# Replacements in a minibinder against a peptidase M1 family protein

The target is the peptidase M1 leukotriene A4 hydrolase/aminopeptidase C-terminal domain-containing protein from Rhabditomorpha, possibly just one domain of it.

Target sequence: MPPKPKYDSTLMNACRELSVRWLSDQPPSDSTGFDQMSTAQKIATLTFIRSSGKFTSTKMPTITSLYKLDTTKNAEMKFSWLMMGLGTKWEPAILPALSFVLAVGRMKYAKPIYKNLFLWPLSRDRAVAQFKQQIPSMHPITASVIQKLLNETVNPSVSK

Starting binder sequence: SFEEIIEEIRQDLEEYKENPFIYEADDFFEFAAEWIEAAEEFVAEALRETGDEELREEYRRYARELEELREELEELEEEMERALRQ

Here is the predicted structure of the unmutated complex.
Amino acid sequence: MPPKPKYDSTLMNACRELSVRWLSDQPPSDSTGFDQMSTAQKIATLTFIRSSGKFTSTKMPTITSLYKLDTTKNAEMKFSWLMMGLGTKWEPAILPALSFVLAVGRMKYAKPIYKNLFLWPLSRDRAVAQFKQQIPSMHPITASVIQKLLNETVNPSVSK
Amino acid sequence: SFEEIIEEIRQDLEEYKENPFIYEADDFFEFAAEWIEAAEEFVAEALRETGDEELREEYRRYARELEELREELEELEEEMERALRQ
């Protein structure tokens, strides 16, 4: 962890504790603890859940509904939610993820989302078709990075 | 333009410094390194294609800026790795 020596470790402990509850047999039943968090704390909580490798798609409807993640207007929150859905192979994340990368063209969002969509057979064909149609409106450097990703994940016979 | 991409890379580095928890699970260092590398490849291609000395000097400036960003990224990654060992 790249620590900031001045940040309040109590605030991060709250994020870790909430994430552990989501990974347990008794997830939260209300949004109070999450709602009191800053945006950065909310994103850290979702990141801790996702990076655990233990979260499953069966809890995706509950956490989405409880925290209203599907309606957020914050791009970083939406990105975190989509990455959690795609990482757990939660099918309802596919269409929102495709829409998000069309609307928000930043490479930091587009590359990880396209990577997950390309690697998942259920979403792969739609993601490839959309990327190819999106190329003319993308910055050439961004398109180059995602094209390399496509070649490595969908067409692996082309090795160096 | 190259200036826009370079500024986006700088902005992403600053965002990571301000809040590294946002980026830990997203493999920030791999994504940033790939972006800088792709930009360097495009600058190198532009240098090969142009004979205009004024444009060539501009492209050399972008290459130096990208090298500085790569060094900054490497230093930041080393700082993070040292922090994790403690």

All structures and outcomes here are model predictions, so experiments might show different effects on binding.

## 1. D26E/F42Q

In the starting binder's second helix, Asp26 formed a salt bridge with the target's Arg50, and Phe42 lay against its Pro140, Ile141 and Ser144.

The calculation had no real preference, so the starting sequence remained the working design. Glu26 held no steady contact, while Gln42 kept Ile141 and hydrogen-bonded to Ser144. Binder Tyr16 and Pro20 also reached the target's Tyr7. Gains may have offset losses, or neither original side chain mattered much.

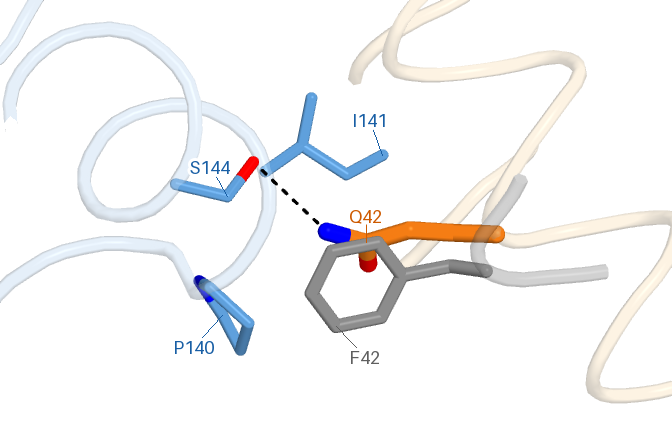
F42Q beside target Pro140, Ile141 and Ser144, with the old side chain gray, the new one orange and target residues blue. Only one of the repeated predictions is pictured each time, with dashes for its possible hydrogen bonds; the text counts only contacts that most of the models share.

## 2. K17F/P20Q

Binder Lys17, late in the first helix, and Pro20, in the following loop, both lacked lasting contact with the target.

This variant was strongly disfavored by the calculation and was discarded. It could not be placed on the target with confidence, leaving no contacts to interpret. Proline restricts the backbone, so its removal may have loosened the loop, but an exposed phenylalanine could also have been responsible.

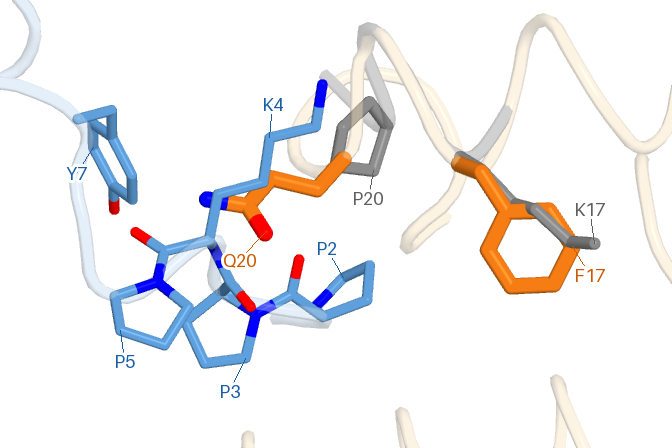
P20Q and K17F laid onto the earlier pose, near target Pro2, Pro3, Lys4, Pro5 and Tyr7.

## 3. E18H

Glu18, at the end of the binder's first helix, had no regular partner on the target.

The variant was neither favored nor disfavored, and Glu18 stayed. Histidine found no partner either, which suggests that the charge here contributed little.

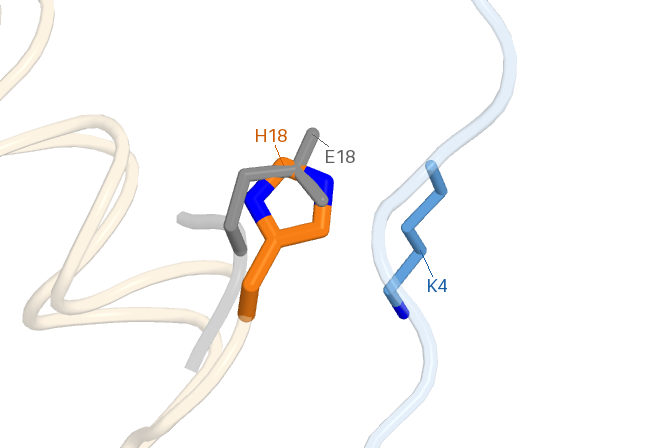
E18H with target Lys4.

## 4. L84F

Near the end of the binder's third helix, Leu84 rested against the target's Met1.

The calculation rated the two designs about equally, and leucine was retained. Phe84 made no persistent contact. Chain ends are often mobile, so the contact with Met1 was probably worth little.

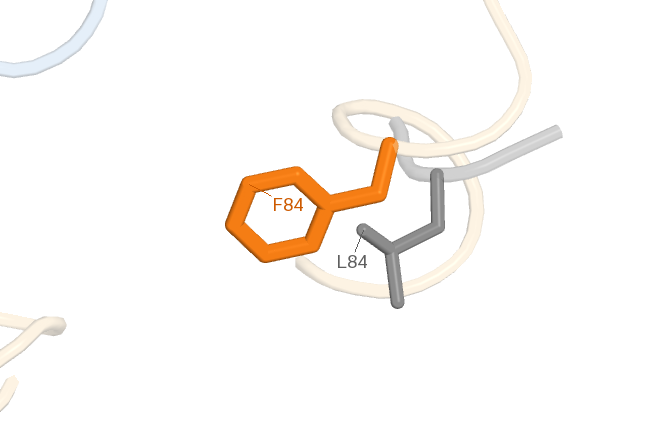
L84F with the old binder laid onto the new pose and no target residue near enough to draw.

## 5. F2L/Y16K

Both replacements fell in the binder's first helix, where Phe2 lay against target Ile141 and Tyr16 had no steady contact.

The calculation favored this variant, which became the working design. Leu2 only grazed target His139 and Ile141, and Lys16 found no partner. Elsewhere, binder Glu8 hydrogen-bonded to the backbone of target Met107, binder Asp27 paired with target Lys115, and binder Phe31 reached target Lys111. Binder Glu15 no longer sat close to the like charge of target Glu76, although Phe42 lost two of its target neighbors.

The benefit may have come from a subtly better seating of the binder, and neither replacement can be credited alone.

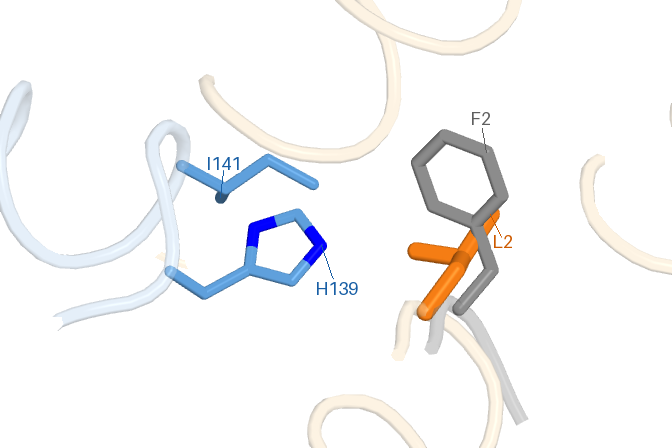
F2L next to target His139 and Ile141.

## 6. D12E

Asp12, in the binder's first helix, made a salt bridge with target Arg106 and leaned on Lys108.

Lengthening this side chain was disfavored by the calculation, so aspartate stayed. Glu12 formed salt bridges with both basic residues, but the pose shifted. Binder Glu8 lost its hydrogen bond, the Asp27 salt bridge broke, and Glu15 lost target Arg106 and again approached Glu76. The extra methylene probably gained one ion pair at the expense of the surrounding network.

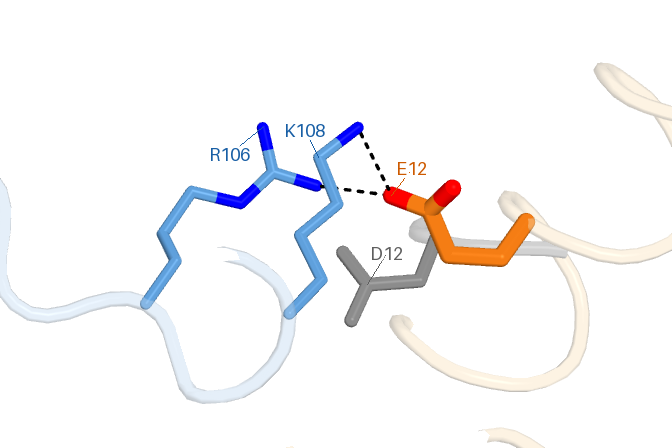
D12E with target Arg106 and Lys108.

## 7. F21E/F31L

Binder Phe21, in the loop between the first two helices, sat against target Tyr7, Met12 and Ala44. Phe31, in the second helix, covered target Met107, Lys108, Lys111 and Val145.

The calculation strongly disfavored the pair, and it was dropped. In a shifted pose, Glu21 touched target Met12 and Phe48, while Leu31 kept the lysines and reached Pro112 but lost Met107 and Val145. A carboxylate is costly to bury among nonpolar groups, and leucine offers less surface than phenylalanine. Either change could have driven the result.

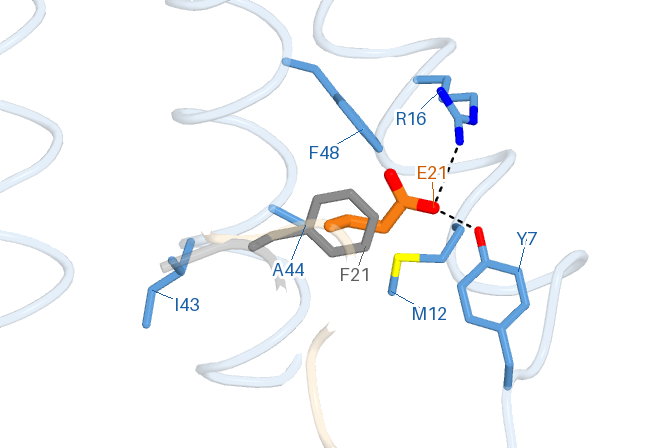
F21E among target Tyr7, Met12, Arg16, Ile43, Ala44 and Phe48.

## 8. W35Y

Trp35, in the binder's second helix, rested on target Met107.

Tyrosine was disfavored by the calculation, and the working design kept tryptophan. Tyr35 retained Met107, added Ile141 and hydrogen-bonded to Thr142. Binder Asp12 also gained a salt bridge with target Lys108. However, binder Glu15 lost target Arg106 and neared Glu76, while Asp27 and Ala39 lost their contacts with target Lys115 and Ile141. In this background, the more distant losses apparently outweighed the local gains.

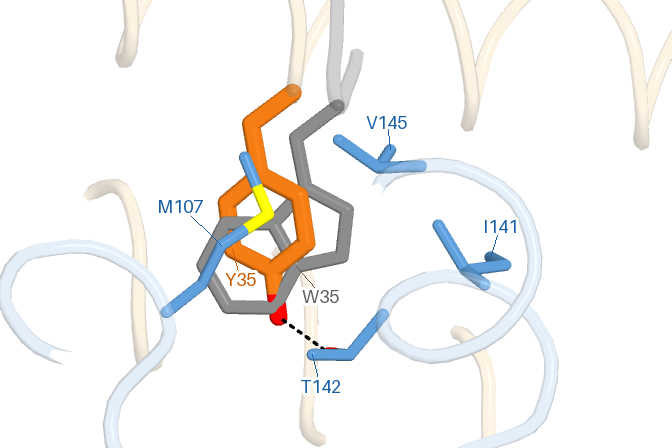
W35Y beside target Met107, Ile141, Thr142 and Val145.

## 9. F42Y

Binder Phe42 now lay against target His139 and Ile141.

Adding a hydroxyl made no appreciable difference to the calculation, and phenylalanine remained. Tyr42 touched the same two residues. Together with the earlier glutamine variant, this suggested a tolerant position at the rim of the interface.

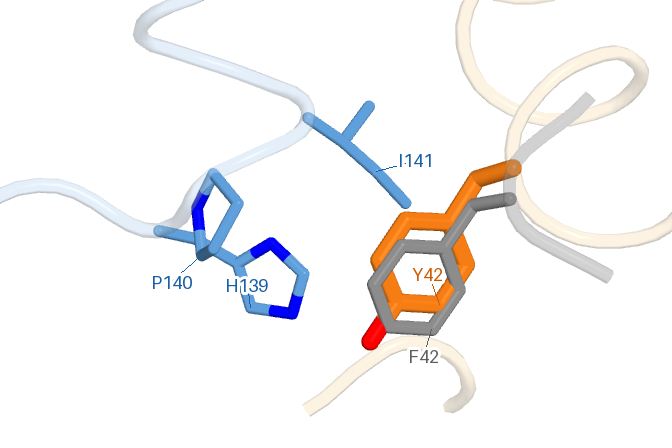
F42Y with target His139, Pro140 and Ile141.

## 10. I22Q/A83E

Ile22, in the binder's loop, only brushed target Ile43 and Glu76. Ala83, in the third helix, had similarly faint contact with target Pro5.

This pair was favored by the calculation and joined F2L/Y16K in the working design. Gln22 settled against target Glu76, Glu83 lay on target Tyr7, and binder Gln11 gained contact with target Arg106. Longer polar side chains may have suited these partly exposed sites, reaching the target while remaining hydrated. Their separate contributions were not resolved.

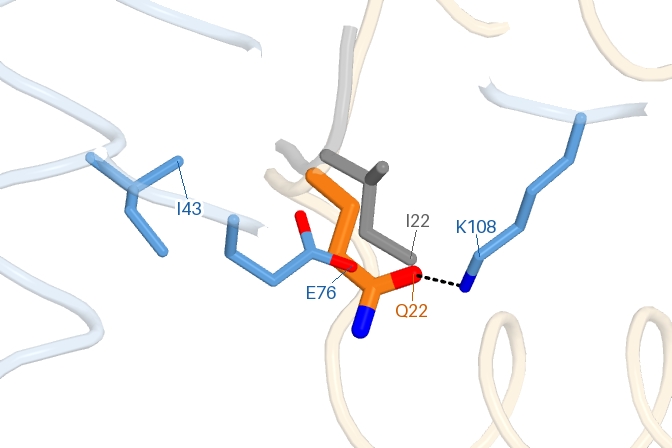
I22Q near target Ile43, Glu76 and Lys108.

## 11. F21E

Here binder Phe21, still against target Tyr7, Met12 and Ala44, was replaced on its own.

The variant was heavily disfavored, and phenylalanine was kept. No reliable pose emerged. This one replacement was therefore enough to disrupt the predicted complex, supporting the view that the ring anchored the loop in a hydrophobic patch ill suited to a charge.

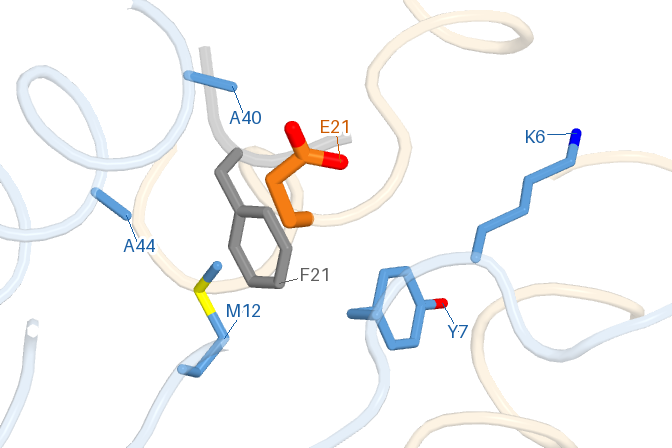
F21E laid onto the earlier pose, with target Lys6, Tyr7, Met12, Ala40 and Ala44.

## 12. W35Y

This replacement returned in a binder that now carried Gln22 and Glu83. Trp35 touched target Met107 and Val145 and hydrogen-bonded to Thr142.

This time the calculation favored tyrosine, and it entered the working design. Tyr35 lay against target Met107, Ile141 and Thr142. In the binder's loop, Phe21 gained a backbone hydrogen bond to target Thr47, and Tyr23 settled on target Lys108 and hydrogen-bonded to its backbone. Binder Glu8 lost a salt bridge with target Arg106.

Tyrosine had nearly the same neighbors in variant 8, so its own contacts did not explain the reversal. Its value seemed to depend on how the rest of the binder adjusted, perhaps through the loop containing Gln22.

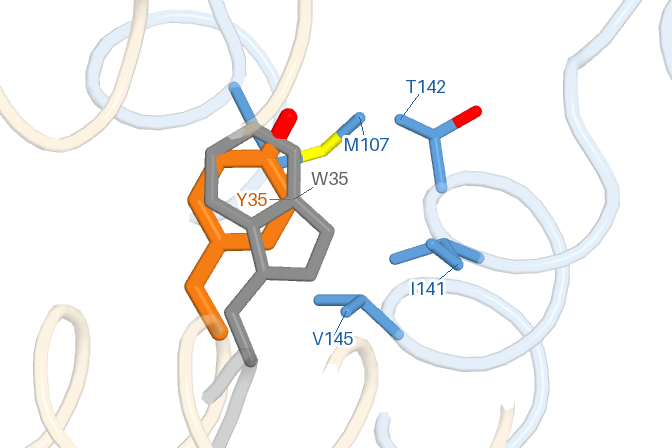
W35Y in the Gln22/Glu83 background, with target Met107, Ile141, Thr142 and Val145.

## 13. F31L/E57A

Binder Phe31 covered target Met107, Lys108 and Lys111, whereas Glu57, in the third helix, had no stable contact with the target.

The calculation disfavored this variant by a wide margin, and neither replacement was adopted. Leu31 touched only target Pro112, and Ala57 stayed out of contact. The pose shifted, making new contacts with target Arg16, Ala44 and Thr47 but costing binder Phe21 its hydrogen bond and its contact with target Phe48. Loss of the ring at position 31 was the likelier cause, although an effect of Ala57 on the fold could not be excluded.

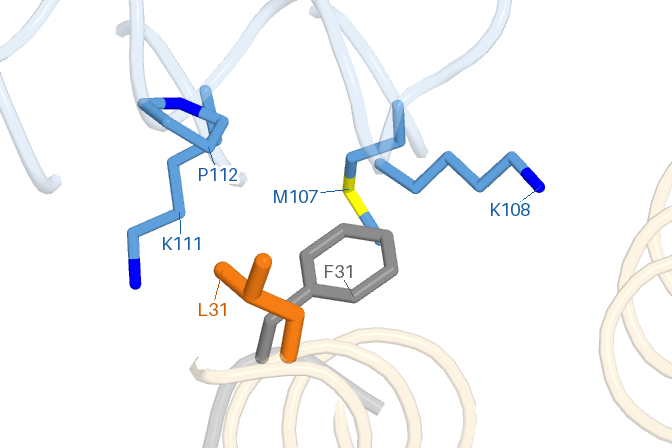
F31L beside target Met107, Lys108, Lys111 and Pro112.

## 14. D26E

Binder Asp26 no longer held its original salt bridge or any other steady contact with the target.

The calculation was essentially indifferent, and Asp26 stayed. Glu26 was equally unengaged. Unlike the same lengthening at position 12, this one presumably had no network to disturb.

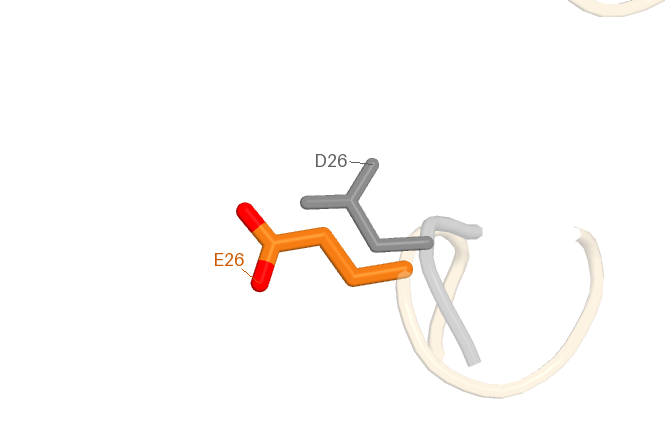
D26E, with no target residue close enough to be shown.

## 15. F21E/F31L

The pair was repeated with Tyr35 in place. Binder Phe21 touched target Tyr7, Met12, Ala44 and Phe48 and made a backbone hydrogen bond to Thr47. Phe31 lay on target Met107, Lys108 and Lys111.

Once again the variant was strongly disfavored by the calculation and set aside. Glu21 kept only Met12 and Phe48, and Leu31 exchanged Met107 for Pro112. Salt bridges to target Arg106 and Lys108 were rearranged, and binder Tyr23 lost target Phe79. The new ion pairs apparently could not compensate for the lost aromatic packing.

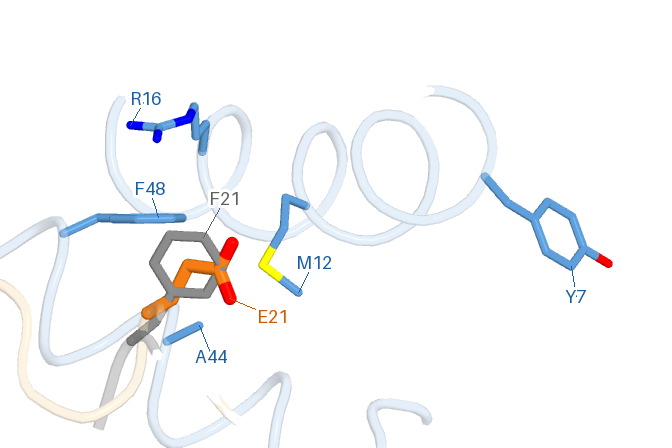
F21E with target Tyr7, Met12, Arg16, Ala44 and Phe48.

## The resulting design

Variant 12 was the best overall, carrying F2L/Y16K/I22Q/W35Y/A83E. The calculation strongly favored it over the starting binder, and its interface was predicted with confidence.

Final binder sequence: SLEEIIEEIRQDLEEKKENPFQYEADDFFEFAAEYIEAAEEFVAEALRETGDEELREEYRRYARELEELREELEELEEEMERELRQ

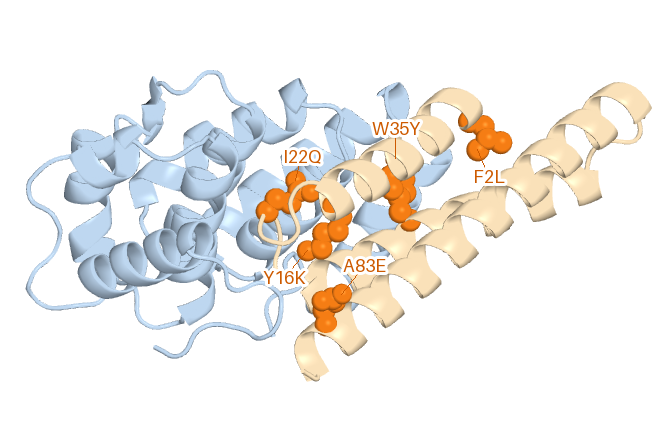
The final complex, with the target pale blue, the binder pale orange and the side chains that differ from the start as orange spheres.

## What this target wants from a binder

The predictions favored two aromatic anchors. Binder Phe21 filled the patch formed by target Tyr7, Met12, Ala44 and Phe48, and Phe31 covered target Met107 and the aliphatic stems of Lys108 and Lys111. The evidence was firmer for Phe21, since Phe31 was never replaced alone. Binder Ile5, Tyr35, Ala39 and Phe42 supplied further packing around target Ile141, with tyrosine preferred at position 35 only in the later background.

Around these anchors, the favored design matched the target's basic residues with acids: Asp12 and Glu15 at Arg106 and Lys108, and Glu34 at Lys111. Binder Glu8, Gln22 and Tyr23 added hydrogen bonds to target Met107 and Lys108. Polar side chains at binder positions 22 and 83 were favored as a pair, while positions 18, 26, 42 and 84 tolerated the replacements tried.

The predictions argued against a negative charge at binder position 21, a longer acid at 12 and the K17F/P20Q combination, and probably also against shrinking Phe31 or bringing Glu15 near target Glu76. Extra contacts at a replaced residue were not enough when the rest of the interface paid for them.